User: The target is an HD domain protein from unclassified Caudoviricetes.

Target sequence: MDQVLKAQMVAQFYHGDQKHGGYPYEYHLEMVVKKVEDLYPESPKLKLLQQVAWLHDVVEDTDIDPQFLLEEFGAEVTNAVMVVSKIEGEDLYDYYDRVATNKLAFKVKVADTLSNLEQSCKESMTKRIFKYTNQIQELYGRK

Starting antibody Fv, numbered sequentially along each chain: VH: EVQLVESGGGLVQPGGSLRLSCAASGLTISKYSMRWVRQAPGKGLEWVSLINSKGLISYADSVKGRFIISRHNSKNILYLQMNSLRAEDTAVYFCARHGRLDSRFVWGQGTAVTVSA VL: DIQLTQSPSFLSASVGDRVTITCRASQGFGYLHAWYQQKPGRAPKLLIYALSKLQSGVPSRFSGSGSGTVFTLTISSLQPEDFATYYCQQAFSYTGTFGQGTKLEIK

Structure prediction before any mutation:
Amino acid sequence: MDQVLKAQMVAQFYHGDQKHGGYPYEYHLEMVVKKVEDLYPESPKLKLLQQVAWLHDVVEDTDIDPQFLLEEFGAEVTNAVMVVSKIEGEDLYDYYDRVATNKLAFKVKVADTLSNLEQSCKESMTKRIFKYTNQIQELYGRK
Amino acid sequence: EVQLVESGGGLVQPGGSLRLSCAASGLTISKYSMRWVRQAPGKGLEWVSLINSKGLISYADSVKGRFIISRHNSKNILYLQMNSLRAEDTAVYFCARHGRLDSRFVWGQGTAVTVSA
Amino acid sequence: DIQLTQSPSFLSASVGDRVTITCRASQGFGYLHAWYQQKPGRAPKLLIYALSKLQSGVPSRFSGSGSGTVFTLTISSLQPEDFATYYCQQAFSYTGTFGQGTKLEIK
């Protein structure tokens, strides 16, 4: 089975009917995947980035077993998904420090943040614009 | 505040059956991974069974085929049906909710099960 | 499944000592590692979660660290109330397996 398609199917199953700004959550995930493709078209790890992008919130938002991710997608994808998953109540600076330790996680988090920033601009949501602008600065400030 | 209260433990003969209950408040058990963990006298903690929010169930090899985890969603109660009990099943049984990303368990006080002739 | 081995199994120390308990995992997935304290007849109490995060209400003399497959719990200045058994736990897989425990006795 194509691993990117498998990642999409697993994410769709676990997120279920979850919404993101009134749309199915898979719409947000598609936008992040497209942003990964736009930002990193020459990456030799593009297929891994696409898998991480599909799966990047599945541990954070669902009760998926990380062992299942390891068995189906391997250590590199799974480690990136775990790194990019924010712990409830975690200090944001600690989170950004952790994300910066993994190249796949960092790149996907940048794509996620840019996708959310773009959507926030389209909706004129000023507080969210400030949030995602700051998030980009914090991420790149660590590289 | 999340609270978990176990009940149904007691003394039972080998080969007998017992059903443990875990009443939850402050959380909806069907939205989380819920678990049973046990501790034999003088021993460490041993995972027994879980049921996740999607209804996927898993058992430790030592209880597979004998124990049945289930839940009653409207009553917000987790169950462990224990059949064909053996002396090595003697333990305090804890109900727990596993935190998805913080590796924390929310624990009950436990209910004691003694399997003795 | 991920297997956890704690060392030492038993530890005797004096009040004021610095003690370190080590947990080795058969596979390393870092930050989803926790430490629990359990006193006789009581449920386990969470001390450290997500490798190094101190649970609310836990004294700062407790700390966690580690990387790869090796994780440590440190008590910087042992107090009389720290007499207990300590367990490490991996929260990576559904099983959430525990180490065999380290019994800490105060001299």

Expert: Every structure and binding outcome here is predicted rather than measured.

User: Is heavy Ser33Asn with light Leu32Tyr predicted to improve on the starting design, our baseline?

Expert: No, it is a predicted step backward. In the baseline, heavy Ser33 hydrogen-bonds to target Asp63, and light Leu32 rests against target Met82. Both replacements are larger and may crowd these partners, but the variant has no reliable placement, and neither mutation can be blamed alone.

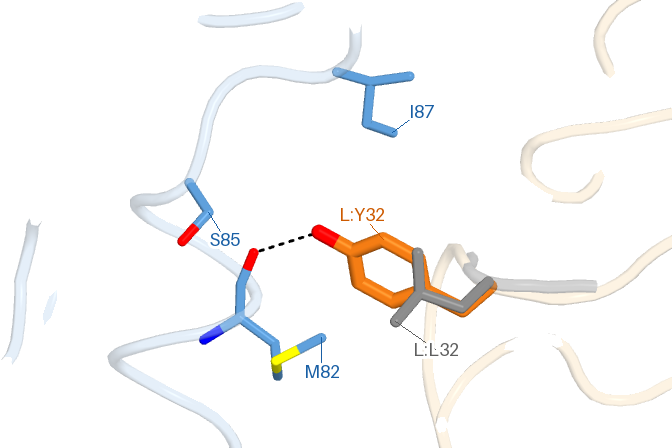
Light Leu32Tyr near target Met82, Ser85 and Ile87, with the old side chain gray, the new one orange and target residues blue. These views use one predicted model apiece and draw its polar contacts as dashes; only those that persist from model to model count as bonds in the text.

User: Is predicted binding preserved with light Ser93Ile?

Expert: No, it is sharply reduced. Light Ser93, in CDR-L3, lies against target Gln67. A branched, nonpolar isoleucine may suit that polar neighbor poorly, though its own contacts are uncertain.

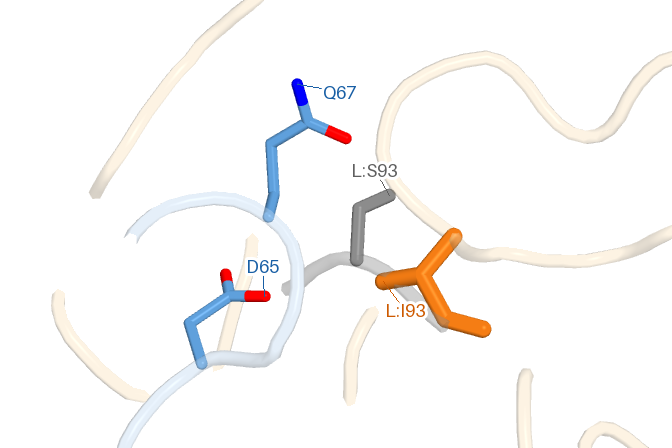
Light Ser93Ile with target Asp65 and Gln67.

User: True or false: light Phe29Asp with light Leu32Ile would cost some predicted binding.

Expert: True, the model expects a loss. Light Phe29 and Leu32 give CDR-L1 hydrophobic contacts with target Leu70 and Met82, respectively. Aspartate brings charge to this greasy patch, and isoleucine branches closer to the backbone. Either could hurt, and no dependable structure emerges to tell which.

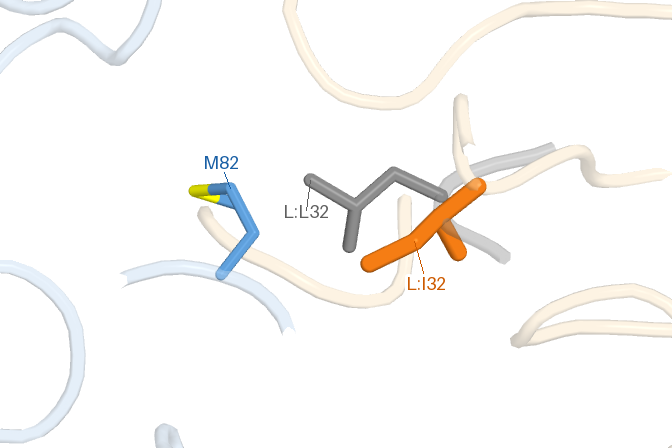
Light Leu32Ile, overlaid on the baseline pose, with target Met82.

User: What happens to binding when the antibody carries heavy Ser53Met?

Expert: It is predicted to deteriorate. Heavy Ser53, in CDR-H2, hydrogen-bonds to target Asp63 through both backbone and side chain. Where methionine would sit is unclear, but it adds bulk and lacks the hydroxyl, which plausibly disrupts this hold on the carboxylate.

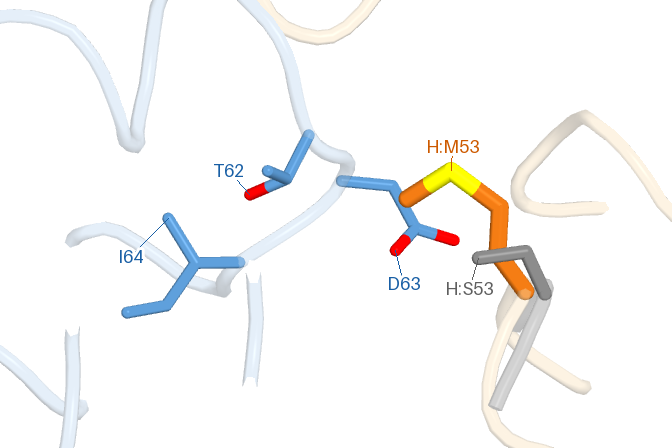
Heavy Ser53Met, overlaid on the baseline pose, with target Thr62, Asp63 and Ile64.

User: Is modelled binding diminished with light Phe92Leu and light Tyr94Lys?

Expert: Yes, diminished. Light Phe92 nestles among target Pro66, Gln67, Leu70, Thr78 and Met82, while light Tyr94 hydrogen-bonds with target Asp63 and Asp65. Leucine may fill the ring's place incompletely, but the new contacts are unresolved, and this round cannot separate the mutations.

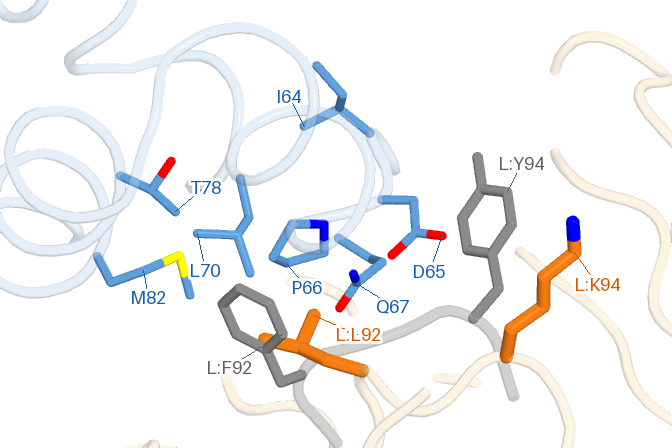
Light Phe92Leu and Tyr94Lys, overlaid on the baseline pose, with target Ile64, Asp65, Pro66, Gln67, Leu70, Thr78 and Met82.

User: Is light Tyr31Arg predicted to be an improvement on the baseline?

Expert: No, a step backward. Light Tyr31 lies against target Met82, Ile87 and Arg98, and hydrogen-bonds to the backbone of that methionine. The variant cannot be placed with confidence, but losing the ring and bringing positive charge near target Arg98 are both plausible costs.

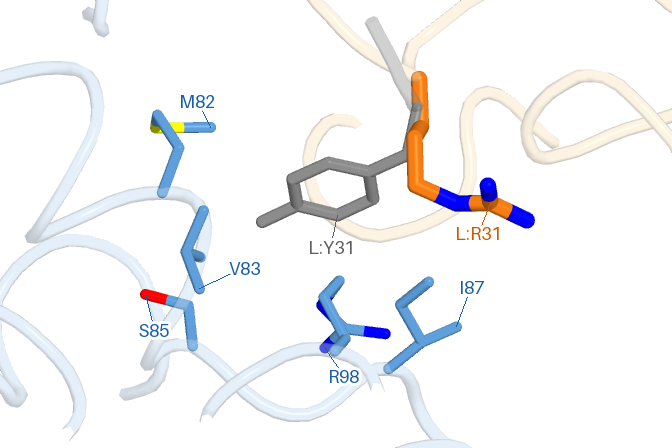
Light Tyr31Arg with target Met82, Val83, Ser85, Ile87 and Arg98.

User: Is computed binding preserved with heavy Ser33Asp and light Phe92Ser?

Expert: No, it is greatly reduced. Heavy Ser33's hydrogen bond partner, target Asp63, could repel an aspartate, and serine cannot reproduce light Phe92's broad contact around target Pro66 and Leu70. Both explanations are inferences, since the mutations come together and yield no trustworthy arrangement.

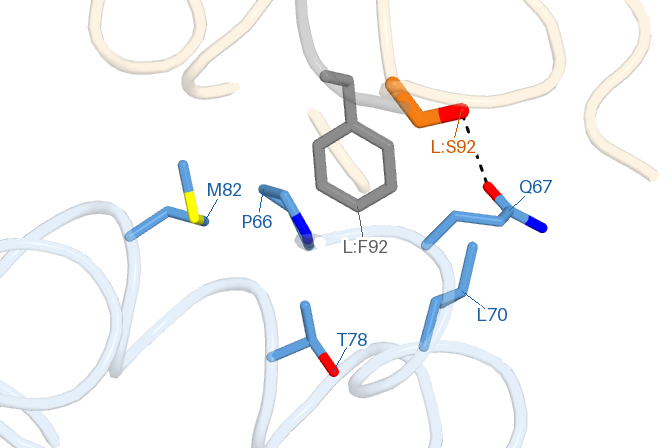
Light Phe92Ser with target Pro66, Gln67, Leu70, Thr78 and Met82.

User: True or false: heavy Lys54Ser with light Leu32Phe would cost some binding.

Expert: True, and the predicted loss is large. Heavy Lys54 stretches along target Phe13 and Tyr14, hydrogen-bonding to the latter's backbone. Serine is probably too short for that, while phenylalanine may overfill light Leu32's place beside target Met82. The variant's geometry is uncertain, as is each mutation's share.

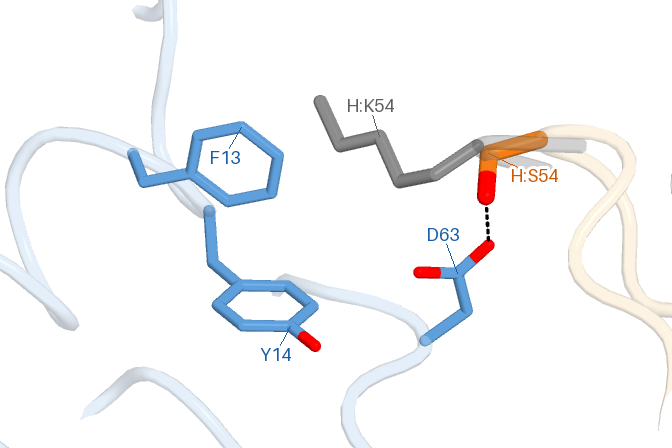
Heavy Lys54Ser with target Phe13, Tyr14 and Asp63.

User: What happens to binding with heavy His98Asp and heavy Arg104Lys?

Expert: It is predicted to improve, and this variant becomes the baseline. Neither CDR-H3 position contacts the target consistently, before or after. Elsewhere, heavy Arg100 gains a hydrogen bond to the backbone of target Thr62, while heavy Lys54 loses its bond to target Tyr14. The pair may reshape the loop, but the contacts do not clearly explain the gain.

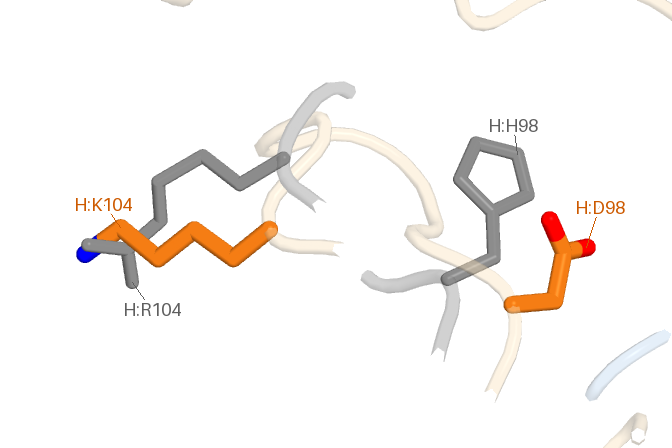
Heavy His98Asp and Arg104Lys, with no target residue close enough to draw.

User: Is predicted binding diminished with heavy Arg100Tyr?

Expert: Yes, diminished, so the arginine stays. Its hydrogen bond to the backbone of target Thr62 gives way to a tyrosine contact with target Pro66. Heavy Leu101 and Asp102 pick up contacts with target Glu88, and light Tyr31 bonds to the backbone of target Ser85. These apparently fail to replace arginine, whose long side chain is well suited to donating hydrogen bonds to backbone carbonyls.

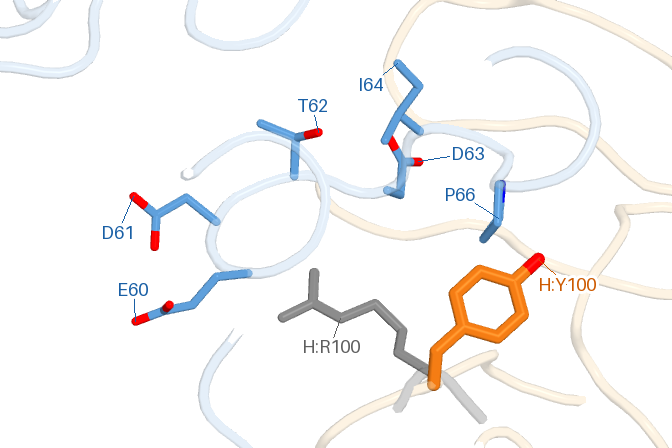
Heavy Arg100Tyr with target Glu60, Asp61, Thr62, Asp63, Ile64 and Pro66.

User: Is light Ala91Leu predicted to improve on the baseline?

Expert: Yes, an improvement, and it carries forward. Alanine makes no lasting target contact, and leucine only grazes target Pro66. Heavy Lys54, Arg100 and Leu101 gain hydrogen bonds to the backbones of target Phe13, Ile64 and Glu88, respectively. Meanwhile, light Tyr31 leaves target Arg98, light Phe92 leaves target Met82, and light Lys53 loses its salt bridge to target Asp94. The larger side chain may act by shifting how the antibody sits.

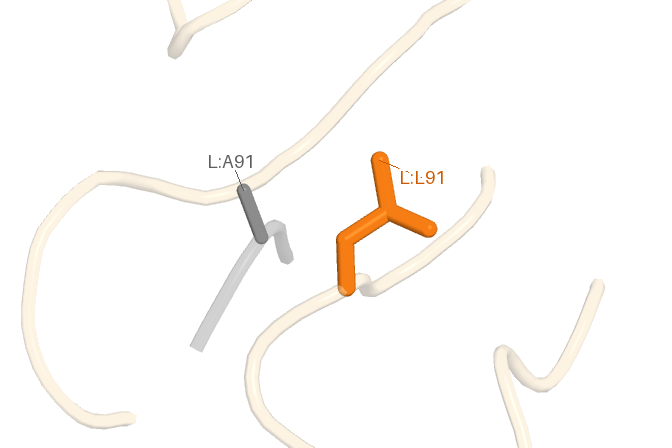
Light Ala91Leu, with no target residue close enough to draw.

User: Is modelled binding preserved with heavy Ser103Pro?

Expert: Preserved and improved, so proline joins the baseline. Heavy Ser103 hydrogen-bonds through its backbone to target Glu88. Proline, which has no backbone amide hydrogen, leans against that glutamate instead, and heavy Arg100 gains contact with target Pro66. A stiffer CDR-H3 may outweigh the lost bond.

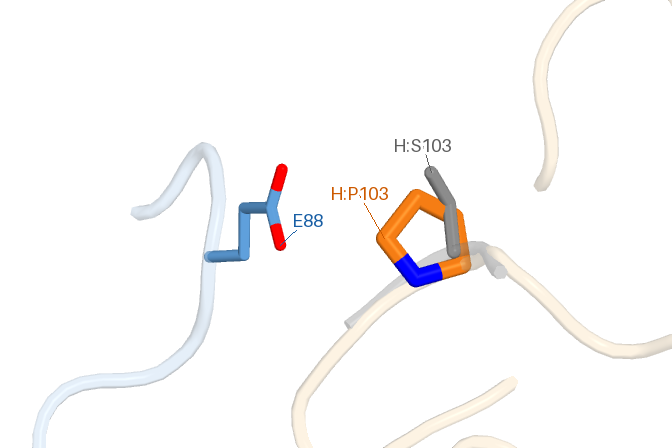
Heavy Ser103Pro with target Glu88.

User: True or false: light Gly30Asn with light Leu51Ala would cost some binding.

Expert: False; predicted binding rises, and both mutations are kept. Light Asn30 brushes target Met82, where glycine has no persistent contact, and light position 51 has no regular target partner either way. Light Gln27 gains a hydrogen bond to target Gln67, light Tyr31 returns to target Arg98, and light Leu32 reaches target Pro66. In exchange, heavy Arg100 leaves target Pro66, heavy Leu101 leaves target Val59, and light Tyr31 loses its bond to the backbone of target Met82. The benefit seems indirect and cannot be assigned to either mutation.

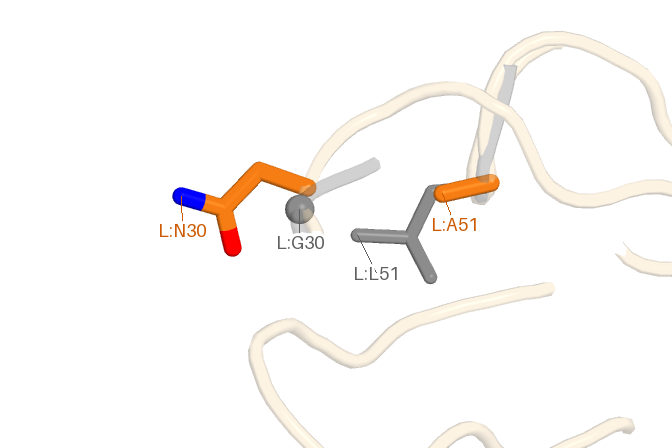
Light Gly30Asn and Leu51Ala, with no target residue close enough to draw.

User: What happens to binding with heavy Ser33Ala and light Tyr94Asp?

Expert: It is expected to stay about level, so the baseline stands. Heavy Ala33 loses serine's side-chain bond to target Asp63 but touches it and keeps the backbone bond, and heavy Asn52 gains contact there. Light Asp94 gives up tyrosine's bonds to the target backbone and its contact with target Ile64, yet its own backbone still bonds to target Asp65 despite their like charges. The retained backbone bonds may explain the tolerance, though the mutations could also offset each other.

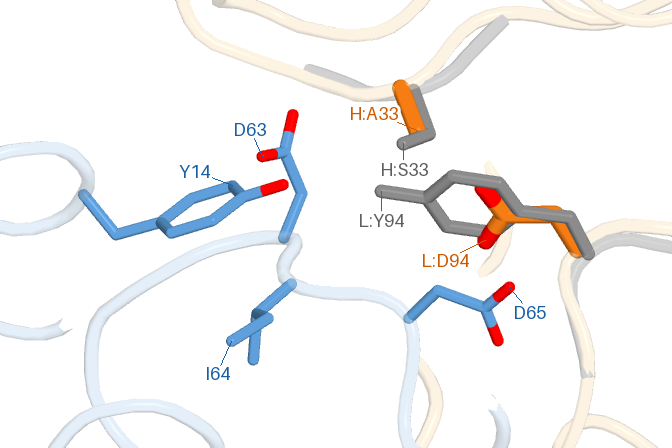
Heavy Ser33Ala and light Tyr94Asp with target Tyr14, Asp63, Ile64 and Asp65.

User: Which design comes out best overall?

Expert: The one carrying heavy His98Asp, Ser103Pro and Arg104Lys with light Gly30Asn, Leu51Ala and Ala91Leu. It is predicted to bind far better than the start, with a confidently modelled interface.

Its sequence: VH: EVQLVESGGGLVQPGGSLRLSCAASGLTISKYSMRWVRQAPGKGLEWVSLINSKGLISYADSVKGRFIISRHNSKNILYLQMNSLRAEDTAVYFCARDGRLDPKFVWGQGTAVTVSA VL: DIQLTQSPSFLSASVGDRVTITCRASQGFNYLHAWYQQKPGRAPKLLIYAASKLQSGVPSRFSGSGSGTVFTLTISSLQPEDFATYYCQQLFSYTGTFGQGTKLEIK

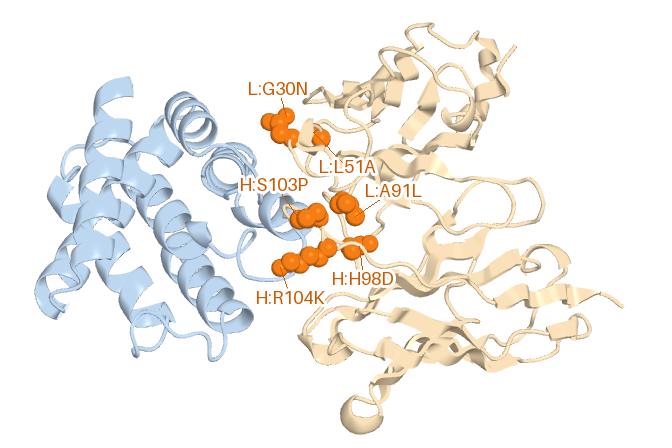
The whole final complex, with the target pale blue, the antibody pale orange and side chains that differ from the start as orange spheres.

User: What does this target want from a binder?

Expert: The predictions favor hydrogen bond donors around target Asp63: small residues at heavy 33 and 53 for its carboxylate, and heavy Arg100 for the surrounding backbone. They also favor long heavy Lys54 against target Phe13 and Tyr14, and small light Ser93 beside target Gln67. Aromatic light Tyr31 and Phe92, with light Leu32, cover the hydrophobic target surface around Pro66, Leu70 and Met82, while heavy Leu101 and Pro103 meet the target loop around Ile87 and Glu88.

The models disfavor bulk at heavy 53 or light 93, arginine at light 31 and tyrosine at heavy 100. Paired mutations argue more tentatively against enlarging heavy Ser33, shortening heavy Lys54, shrinking light Phe92, or replacing light Phe29 or Leu32. Overall, the predictions favor keeping the main contact side chains and adjusting the loop residues around them.